# Mutating a minibinder against a permease

The target was a permease from Actinomycetes.

Target sequence: MTYPDAEESGVTLRCLDNRAVGIRFSDRSLVDADCAHYAVELWAPGLSSRVDGVVAWIRDADLASFLDRLVADFHGWDGARTWHTIDEDLALSAVFRSGGHVGLTWTLRPWRTFPGSWKASATIWLEAGEQLAAAASDIRHFLEGNPS

Starting binder sequence: KRFEEIRDEELAKMSFDELLDVAERFGSLLLEMIEEGDSPSEILSALLIRLQAIKKMNSIAKARGDEEQLEEVMEQKRRFSFVFKLFLASQ

Predicted structure:
Amino acid sequence: MTYPDAEESGVTLRCLDNRAVGIRFSDRSLVDADCAHYAVELWAPGLSSRVDGVVAWIRDADLASFLDRLVADFHGWDGARTWHTIDEDLALSAVFRSGGHVGLTWTLRPWRTFPGSWKASATIWLEAGEQLAAAASDIRHFLEGNPS
Amino acid sequence: KRFEEIRDEELAKMSFDELLDVAERFGSLLLEMIEEGDSPSEILSALLIRLQAIKKMNSIAKARGDEEQLEEVMEQKRRFSFVFKLFLASQ
Repeated sequence: MTYPDAEESGVTLRCLDNRAVGIRFSDRSLVDADCAHYAVELWAPGLSSRVDGVVAWIRDADLASFLDRLVADFHGWDGARTWHTIDEDLALSAVFRSGGHVGLTWTLRPWRTFPGSWKASATIWLEAGEQLAAAASDIRHFLEGNPS
Repeated sequence: KRFEEIRDEELAKMSFDELLDVAERFGSLLLEMIEEGDSPSEILSALLIRLQAIKKMNSIAKARGDEEQLEEVMEQKRRFSFVFKLFLASQ
């Protein structure tokens, strides 16, 4: 029997008005005090992808802080704002659409230096206000919580 | 053991170039260990030595403000991430 806390220990974001598109962060574990890893799943109609072992160098480029800056700019911004892990295994490009929507385009690309590498990408639309703030808070809790 | 343990005290005495050599040697070793199906605990021990070498390289490069060394540290972090993913995929 699978423990029900697996769903509680992860974060799922689903595209506004299209639950068939989403991303899930799960299975966070520490390698040591400065380095963690987690799993990322990205899906859309006809697309299913997963990377185990996305590495987060805790004192380097911080996804949670990046999302918090997007939340702070609730009036919008021009162009795309980008973030990626140091290894670029996981990347995010965020655009603001009039009407208060934020498009979060997530990209997984775990085998960049290997022959036969793959890339998967999908866009998750959220409302800029409370929905984006909740997502940012959930991801921060996931990244900063104690692993089980 | 497929490798000699390197203690933190020994790593603390190493130069940047010596630490880079450790990171590269353990990187090559780890690929062999994963391919040959060595025990997960032994692979993790080697991974941790490599990680500590990279962290010490980072401390040295930051203290010096040396941009070329900081770029090398970023490359070593990328390589560590790749090997770590390969290890997880092999389980």

Every structure and binding outcome here came from computation rather than experiment.

## Isoleucine 54 to tyrosine

Ile54, on the binder's third helix, only grazed the target's Trp57. Tyrosine was evaluated there and was predicted to hurt binding, so the starting design stayed.

Tyr54 hydrogen-bonded to target His37, but the binder shifted and lost contacts with target Cys35, Asp32 and Ile86. The larger ring probably could not fit without displacing its neighbours.

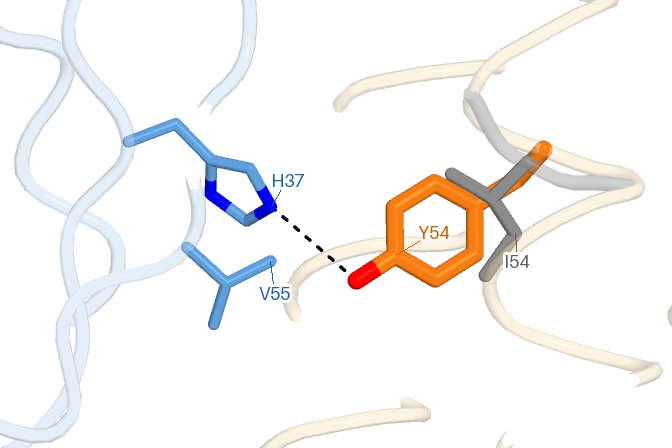
Isoleucine 54 to tyrosine near target His37 and Val55, with the old binder laid onto the new pose (old side chain gray, new one orange, target residues blue). Throughout, dashed lines are the polar contacts of just the one model drawn; the text goes by what most predictions agree on, which may be fewer bonds.

## Arginine 78 to lysine and lysine 85 to glutamine

On the binder's fourth helix, Arg78 lay against target Ile86 and Asp87. Binder Lys85 formed a salt bridge with target Asp89, touched Pro110 and Trp111, and hydrogen-bonded to the Pro110 backbone. This mutant was predicted to bind far more loosely and was dropped.

It could not be placed reliably on the target. Losing the charge at position 85 was a plausible cause, though the two mutations were not separated.

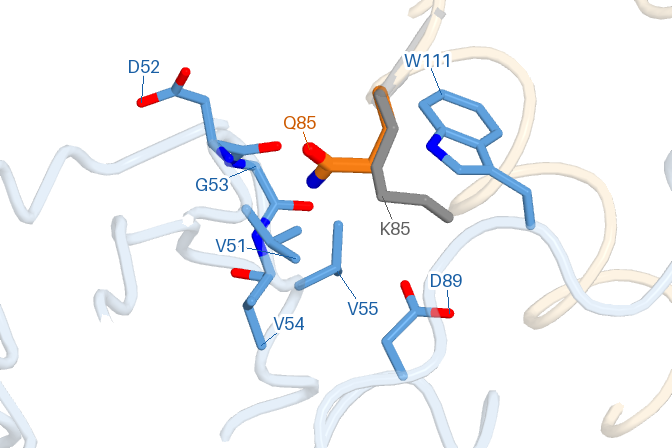
Lysine 85 to glutamine, overlaid on the earlier pose, with target Val51 to Val55, Asp89 and Trp111.

## Asparagine 58 to aspartate and methionine 74 to arginine

Binder Asn58, on helix 3, had no lasting target contact, while Met74, on helix 4, rested on target Ile86. With both mutations, the modelled binder held the target more firmly and became the best design so far.

The contacts did not explain the gain: Asp58 sat near another negative charge, target Asp60, and Arg74 only brushed target Ile86.

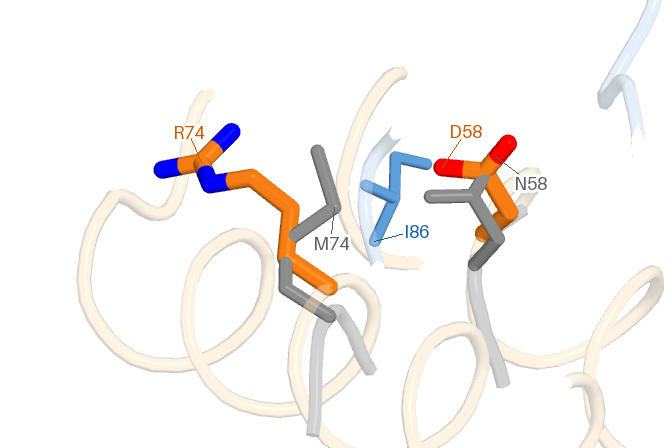
Asparagine 58 to aspartate and methionine 74 to arginine, with target Ile86.

## Alanine 89 to tyrosine

Ala89, near the end of binder helix 4, made no consistent contact. Following its mutation to tyrosine, the target was expected to be bound better, and Tyr89 was carried forward.

Tyr89 lay against target Asp52 and Trp111 and hydrogen-bonded to both the side chain and backbone of Asp52. A large ring with a polar tip probably reached a patch that alanine could not.

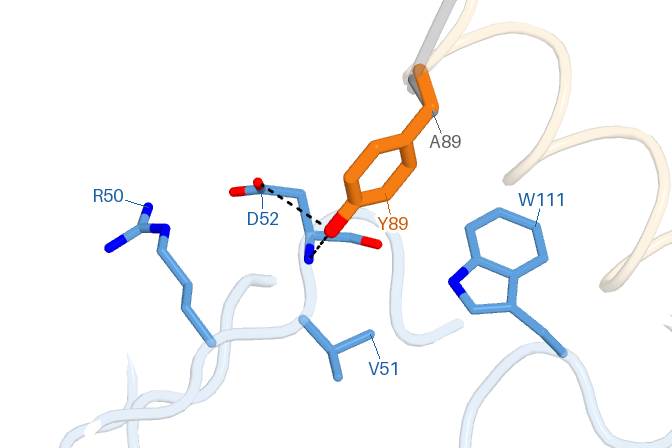
Alanine 89 to tyrosine, with target Arg50, Val51, Asp52 and Trp111.

## Tyrosine 89 to aspartate

This mutation replaced the binder's ring against target Asp52 and Trp111 with a short acid. According to the structural model, it greatly decreased binding, so Tyr89 stayed.

The binder took a different pose, with Asp89 forming a salt bridge to target Arg59. In the earlier pose, aspartate would probably have lacked the ring's packing and repelled target Asp52. A new salt bridge need not mean a better interface.

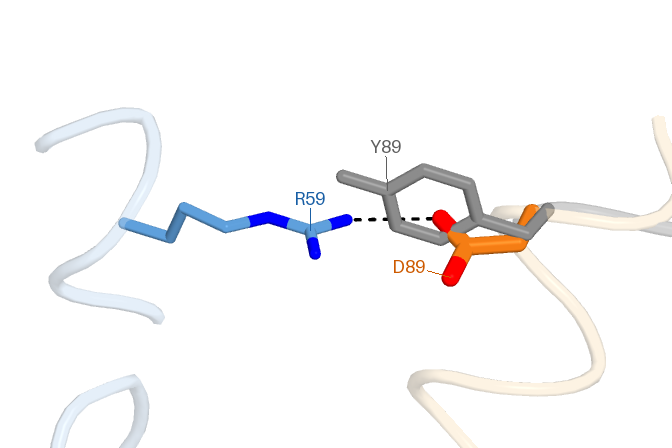
Tyrosine 89 to aspartate near target Arg59, with the old binder laid onto the new pose.

## Lysine 85 to tryptophan

Binder Lys85 paired with target Asp89 and ran alongside Pro110 and Trp111. Tryptophan was flagged for a large predicted loss of affinity and was discarded.

No dependable bound arrangement emerged. The bulky, neutral ring probably could replace neither lysine's slender shape nor its charge.

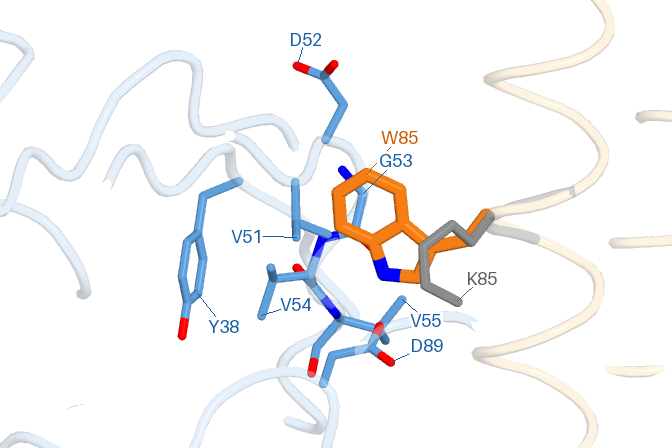
Lysine 85 to tryptophan, overlaid on the earlier pose, with target Tyr38, Val51 to Val55 and Asp89.

## Arginine 78 to tyrosine and serine 81 to tyrosine

Binder Arg78 touched target Ile86 and hydrogen-bonded to its backbone. One turn along, Ser81 met target Val55 and Asp87 and hydrogen-bonded to Trp57. When evaluated, the pair hurt predicted binding badly and was not kept.

Both tyrosines contacted target Asp87, and Tyr81 also met target Val55 and Trp57, but both hydrogen bonds were gone. The added bulk apparently did not make up for them.

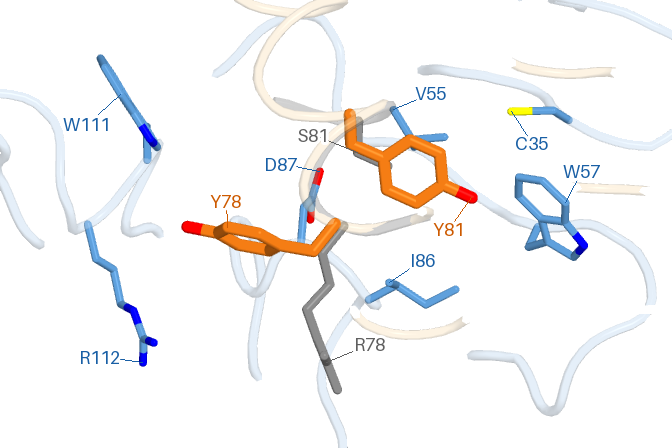
Arginine 78 and serine 81 to tyrosine, with target Val55, Trp57, Ile86 and Asp87.

## Serine 45 to glutamate

Ser45, on binder helix 3, had no regular partner on the target. The mutant was predicted to bind much like the best design so far, which stayed unchanged.

Glu45 found no partner either, probably leaving its charge too far away to matter.

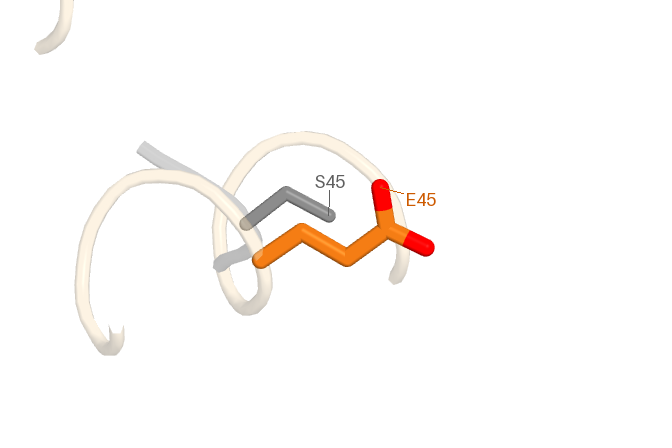
Serine 45 to glutamate, with no target residue near enough to draw.

## Lysine 85 to leucine

Binder Lys85 offered a charge to target Asp89 and packing to Pro110 and Trp111. With leucine, the modelled binder held the target far less firmly, so lysine stayed.

The mutant had no trustworthy pose. Leucine kept hydrocarbon without the bulk of a ring, suggesting that this site also needed reach and a positive tip.

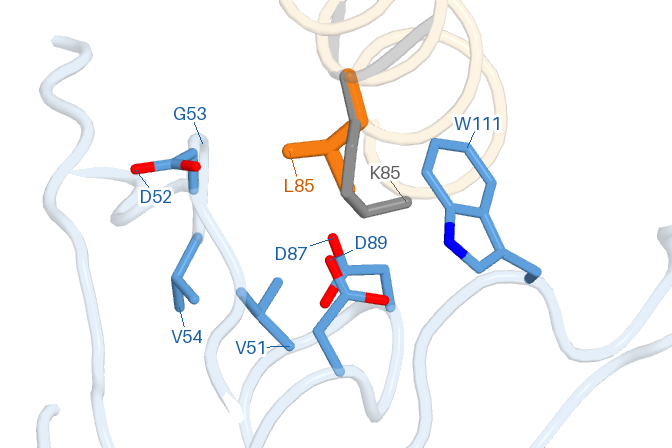
Lysine 85 to leucine, overlaid on the earlier pose, with target Gly53, Asp87, Asp89 and Trp111.

## Arginine 78 to tyrosine

Here binder Arg78, which touched target Ile86 and bonded to its backbone, was mutated alone. Following this change, the target was expected to be bound worse, and arginine was retained.

Tyr78 lay against target Asp87 and Thr113 instead, so releasing Ile86 was a likely cost. The loss was smaller than when binder Ser81 also became tyrosine, implying that Tyr81 had added harm.

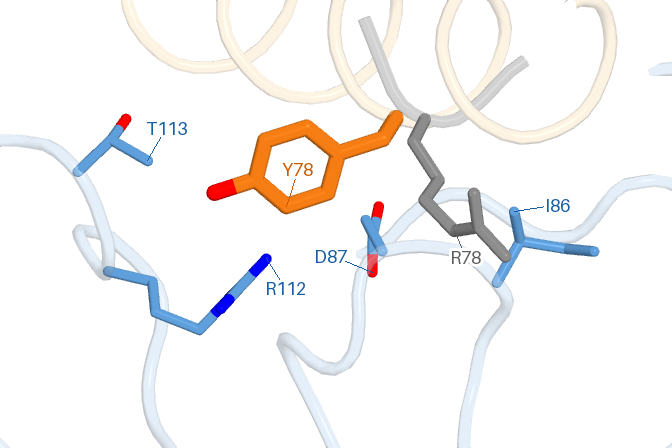
Arginine 78 to tyrosine, with target Ile86, Asp87, Arg112 and Thr113.

## Lysine 77 to leucine and lysine 85 to arginine

On binder helix 4, Lys77 lay across target Trp57 and Ile86 and paired with Asp60, while binder Lys85 paired with target Asp89. According to the model, these mutations decreased binding, and neither was kept.

Leu77 retained the packing and added target Asp87, but lost the salt bridge. Arg85 kept its bridge and bonded to the target backbone at Asp52, Gly53 and Pro110. The pose shifted, making some contacts and breaking others, including binder Phe80 with target Trp57. That rearrangement may have outweighed the new bonds, but neither mutation could be singled out.

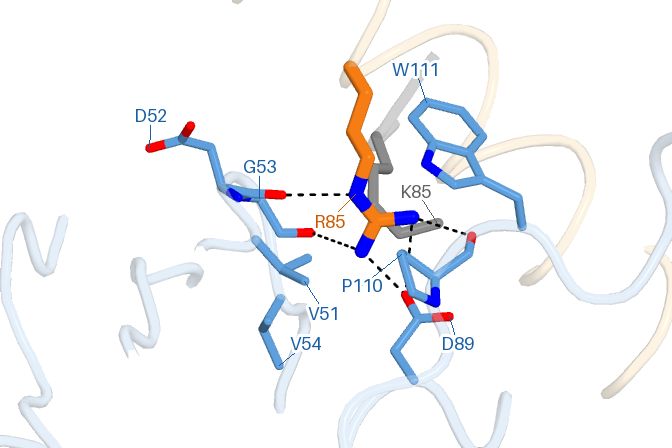
Lysine 85 to arginine, with target Asp52, Gly53, Asp89, Pro110 and Trp111.

## Lysine 85 to phenylalanine

Binder Lys85 sat among target Asp89, Pro110 and Trp111. Phenylalanine was flagged for a steep fall in computed affinity and was set aside.

The binder's placement was uncertain. A ring might in principle stack on target Trp111, but any such benefit seemingly could not replace the salt bridge.

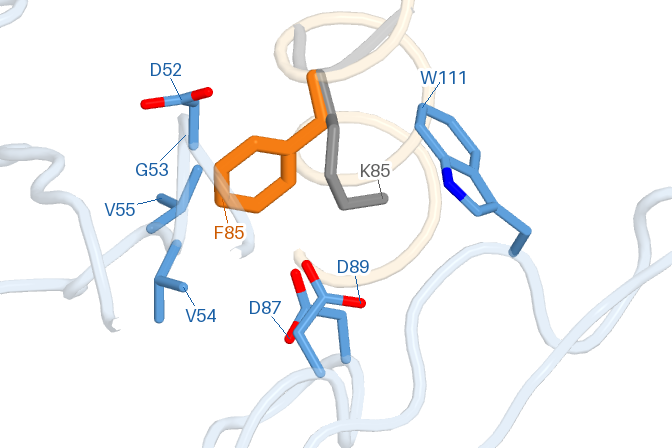
Lysine 85 to phenylalanine, overlaid on the earlier pose, with target Gly53, Asp87, Asp89 and Trp111.

## Lysine 55 to isoleucine

Lys55, on binder helix 3, formed salt bridges with target Asp32 and Asp34. On evaluation, isoleucine neither clearly helped nor hurt predicted binding, and lysine stayed.

Ile55 still touched target Asp34 but made neither bridge. These bridges may have been worth little, as is common when water competes for the charges.

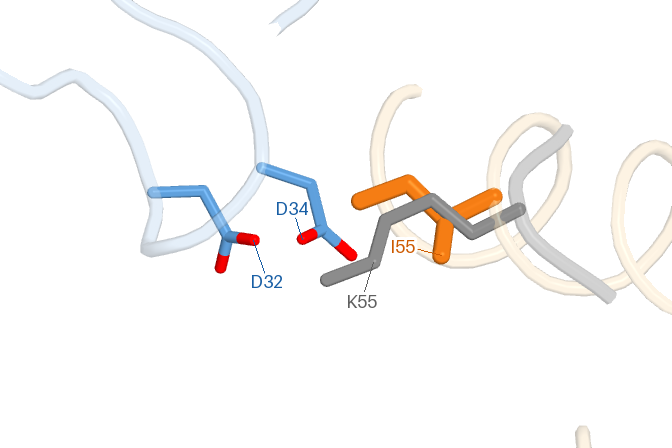
Lysine 55 to isoleucine, with target Asp32 and Asp34.

## Leucine 51 to valine and phenylalanine 84 to leucine

Leu51, on binder helix 3, contacted target Val31, Asp32, Cys35 and Trp57. Phe84, on binder helix 4, met target Val31 and His37. This mutant was predicted to bind more tightly and became the best design so far.

Val51 kept its predecessor's contacts except target Asp32, and Leu84 touched target His37 and Gly53. Binder Phe80 gained target Cys35 and Val55, while binder Ser81 left Val55 and hydrogen-bonded to target Asp89. Binder Gln52 lost its bond to target Asp32. Together, the smaller side chains may have let the helices settle more snugly.

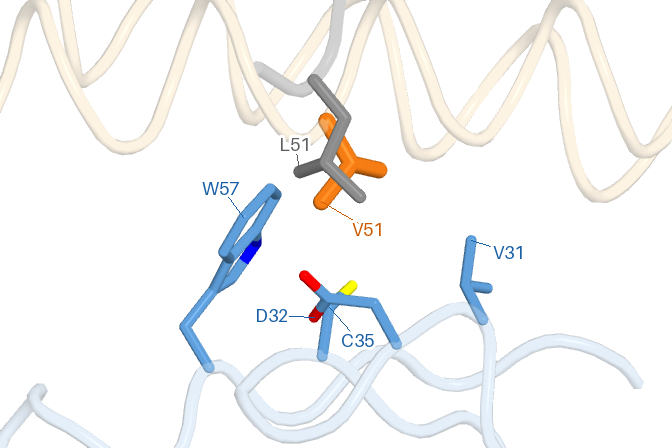
Leucine 51 to valine, with target Val31, Asp32, Cys35 and Trp57.

## Leucine 47 to threonine

Leu47, on binder helix 3, only skimmed target Val31. With threonine, the modelled binder held the target about as firmly, and leucine was retained.

Thr47 made the same glancing contact, suggesting that this position contributed little.

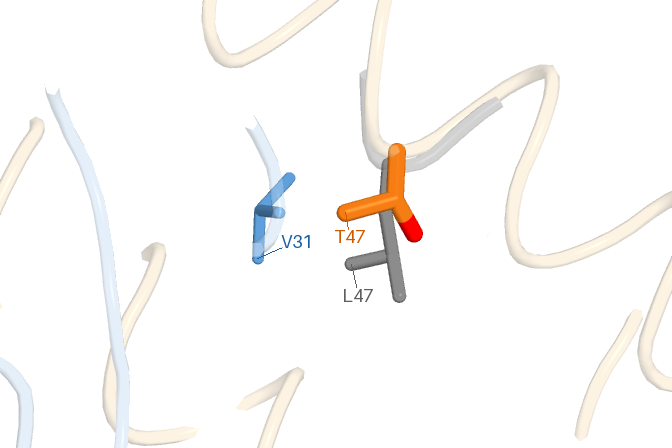
Leucine 47 to threonine, with target Val31.

## Lysine 85 to tyrosine and tyrosine 89 to histidine

Binder Lys85 now touched target Val51 and bonded to the Gly53 backbone, besides meeting Asp89, Pro110 and Trp111. Binder Tyr89 engaged target Asp52 and Trp111. Following both mutations, the target was expected to be bound far worse, and they were dropped.

No reliable pose was found. This resembled the other neutral replacements of Lys85, although histidine's shorter reach may also have contributed.

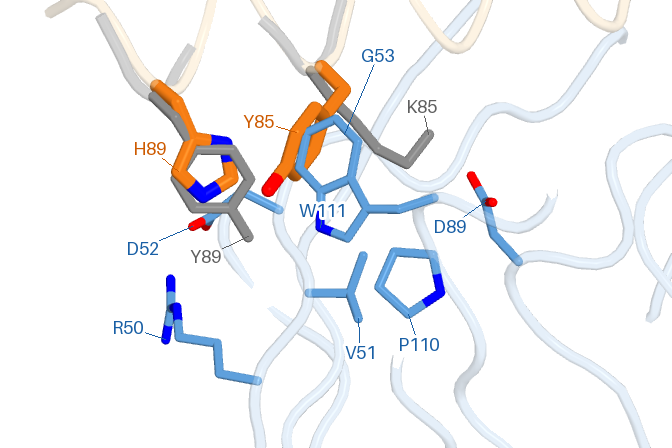
Lysine 85 to tyrosine and tyrosine 89 to histidine, overlaid on the earlier pose, with target Asp52, Gly53, Asp89 and Trp111.

## Leucine 44 to glutamate and lysine 77 to methionine

Leu44, on binder helix 3, had no stable target contact, while Lys77 crossed target Trp57 and Ile86 and paired with Asp60. According to the model, the mutations left binding essentially unaffected, and neither was adopted.

Glu44 remained unengaged, and Met77 kept the packing without the salt bridge. A long, flexible chain may therefore have mattered more than charge at position 77.

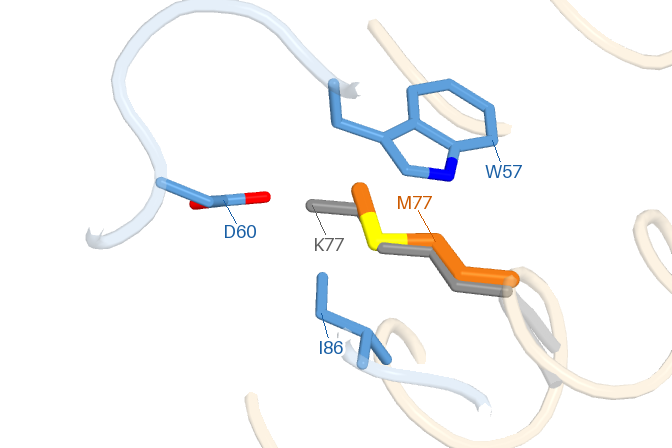
Lysine 77 to methionine, with target Trp57, Asp60 and Ile86.

## Leucine 48 to lysine

Leu48, on binder helix 3, rested against target Asp32. Lysine registered as making little difference to predicted affinity, so leucine stayed.

Lys48 merely brushed target Val31 and formed no salt bridge with Asp32. The original contact was probably dispensable.

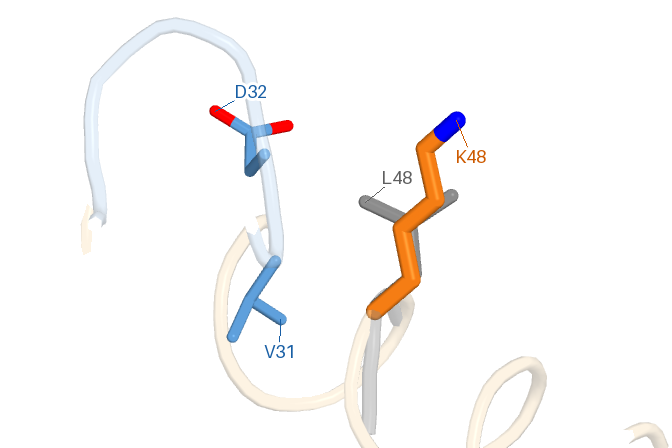
Leucine 48 to lysine, with target Val31 and Asp32.

## The final design

The best design overall combined leucine 51 to valine, asparagine 58 to aspartate, methionine 74 to arginine, phenylalanine 84 to leucine and alanine 89 to tyrosine. It was predicted to bind far better than the start, with a confidently modelled interface.

Final sequence: KRFEEIRDEELAKMSFDELLDVAERFGSLLLEMIEEGDSPSEILSALLIRVQAIKKMDSIAKARGDEEQLEEVREQKRRFSFVLKLFLYSQ

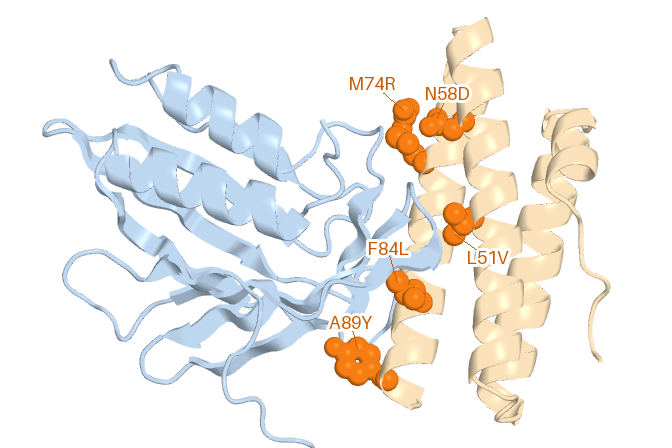
The final complex, with the target pale blue, the binder pale orange and the mutated side chains as orange spheres.

## What this target wants from a binder

The predictions favored an interface carried mainly by binder helix 4. They preferred lysine at position 85, reaching target Asp89 beside Trp111, and tyrosine at 89, packing and hydrogen-bonding at target Asp52. They also favored arginine at binder position 78 against target Ile86, small serine at 81, and apparently a long, flexible chain at 77.

Smaller hydrophobic residues at binder positions 51 and 84 were favored as a pair, with Phe80 covering target Cys35, Val55 and Trp57. Binder Asp58 and Arg74 were also favored together, for unclear reasons. The mutations tried at 44, 45, 47, 48 and 55 appeared to matter little.

The predictions argued against tyrosine at binder positions 54, 78 and probably 81, against aspartate at 89 and, most consistently, against an uncharged residue at 85.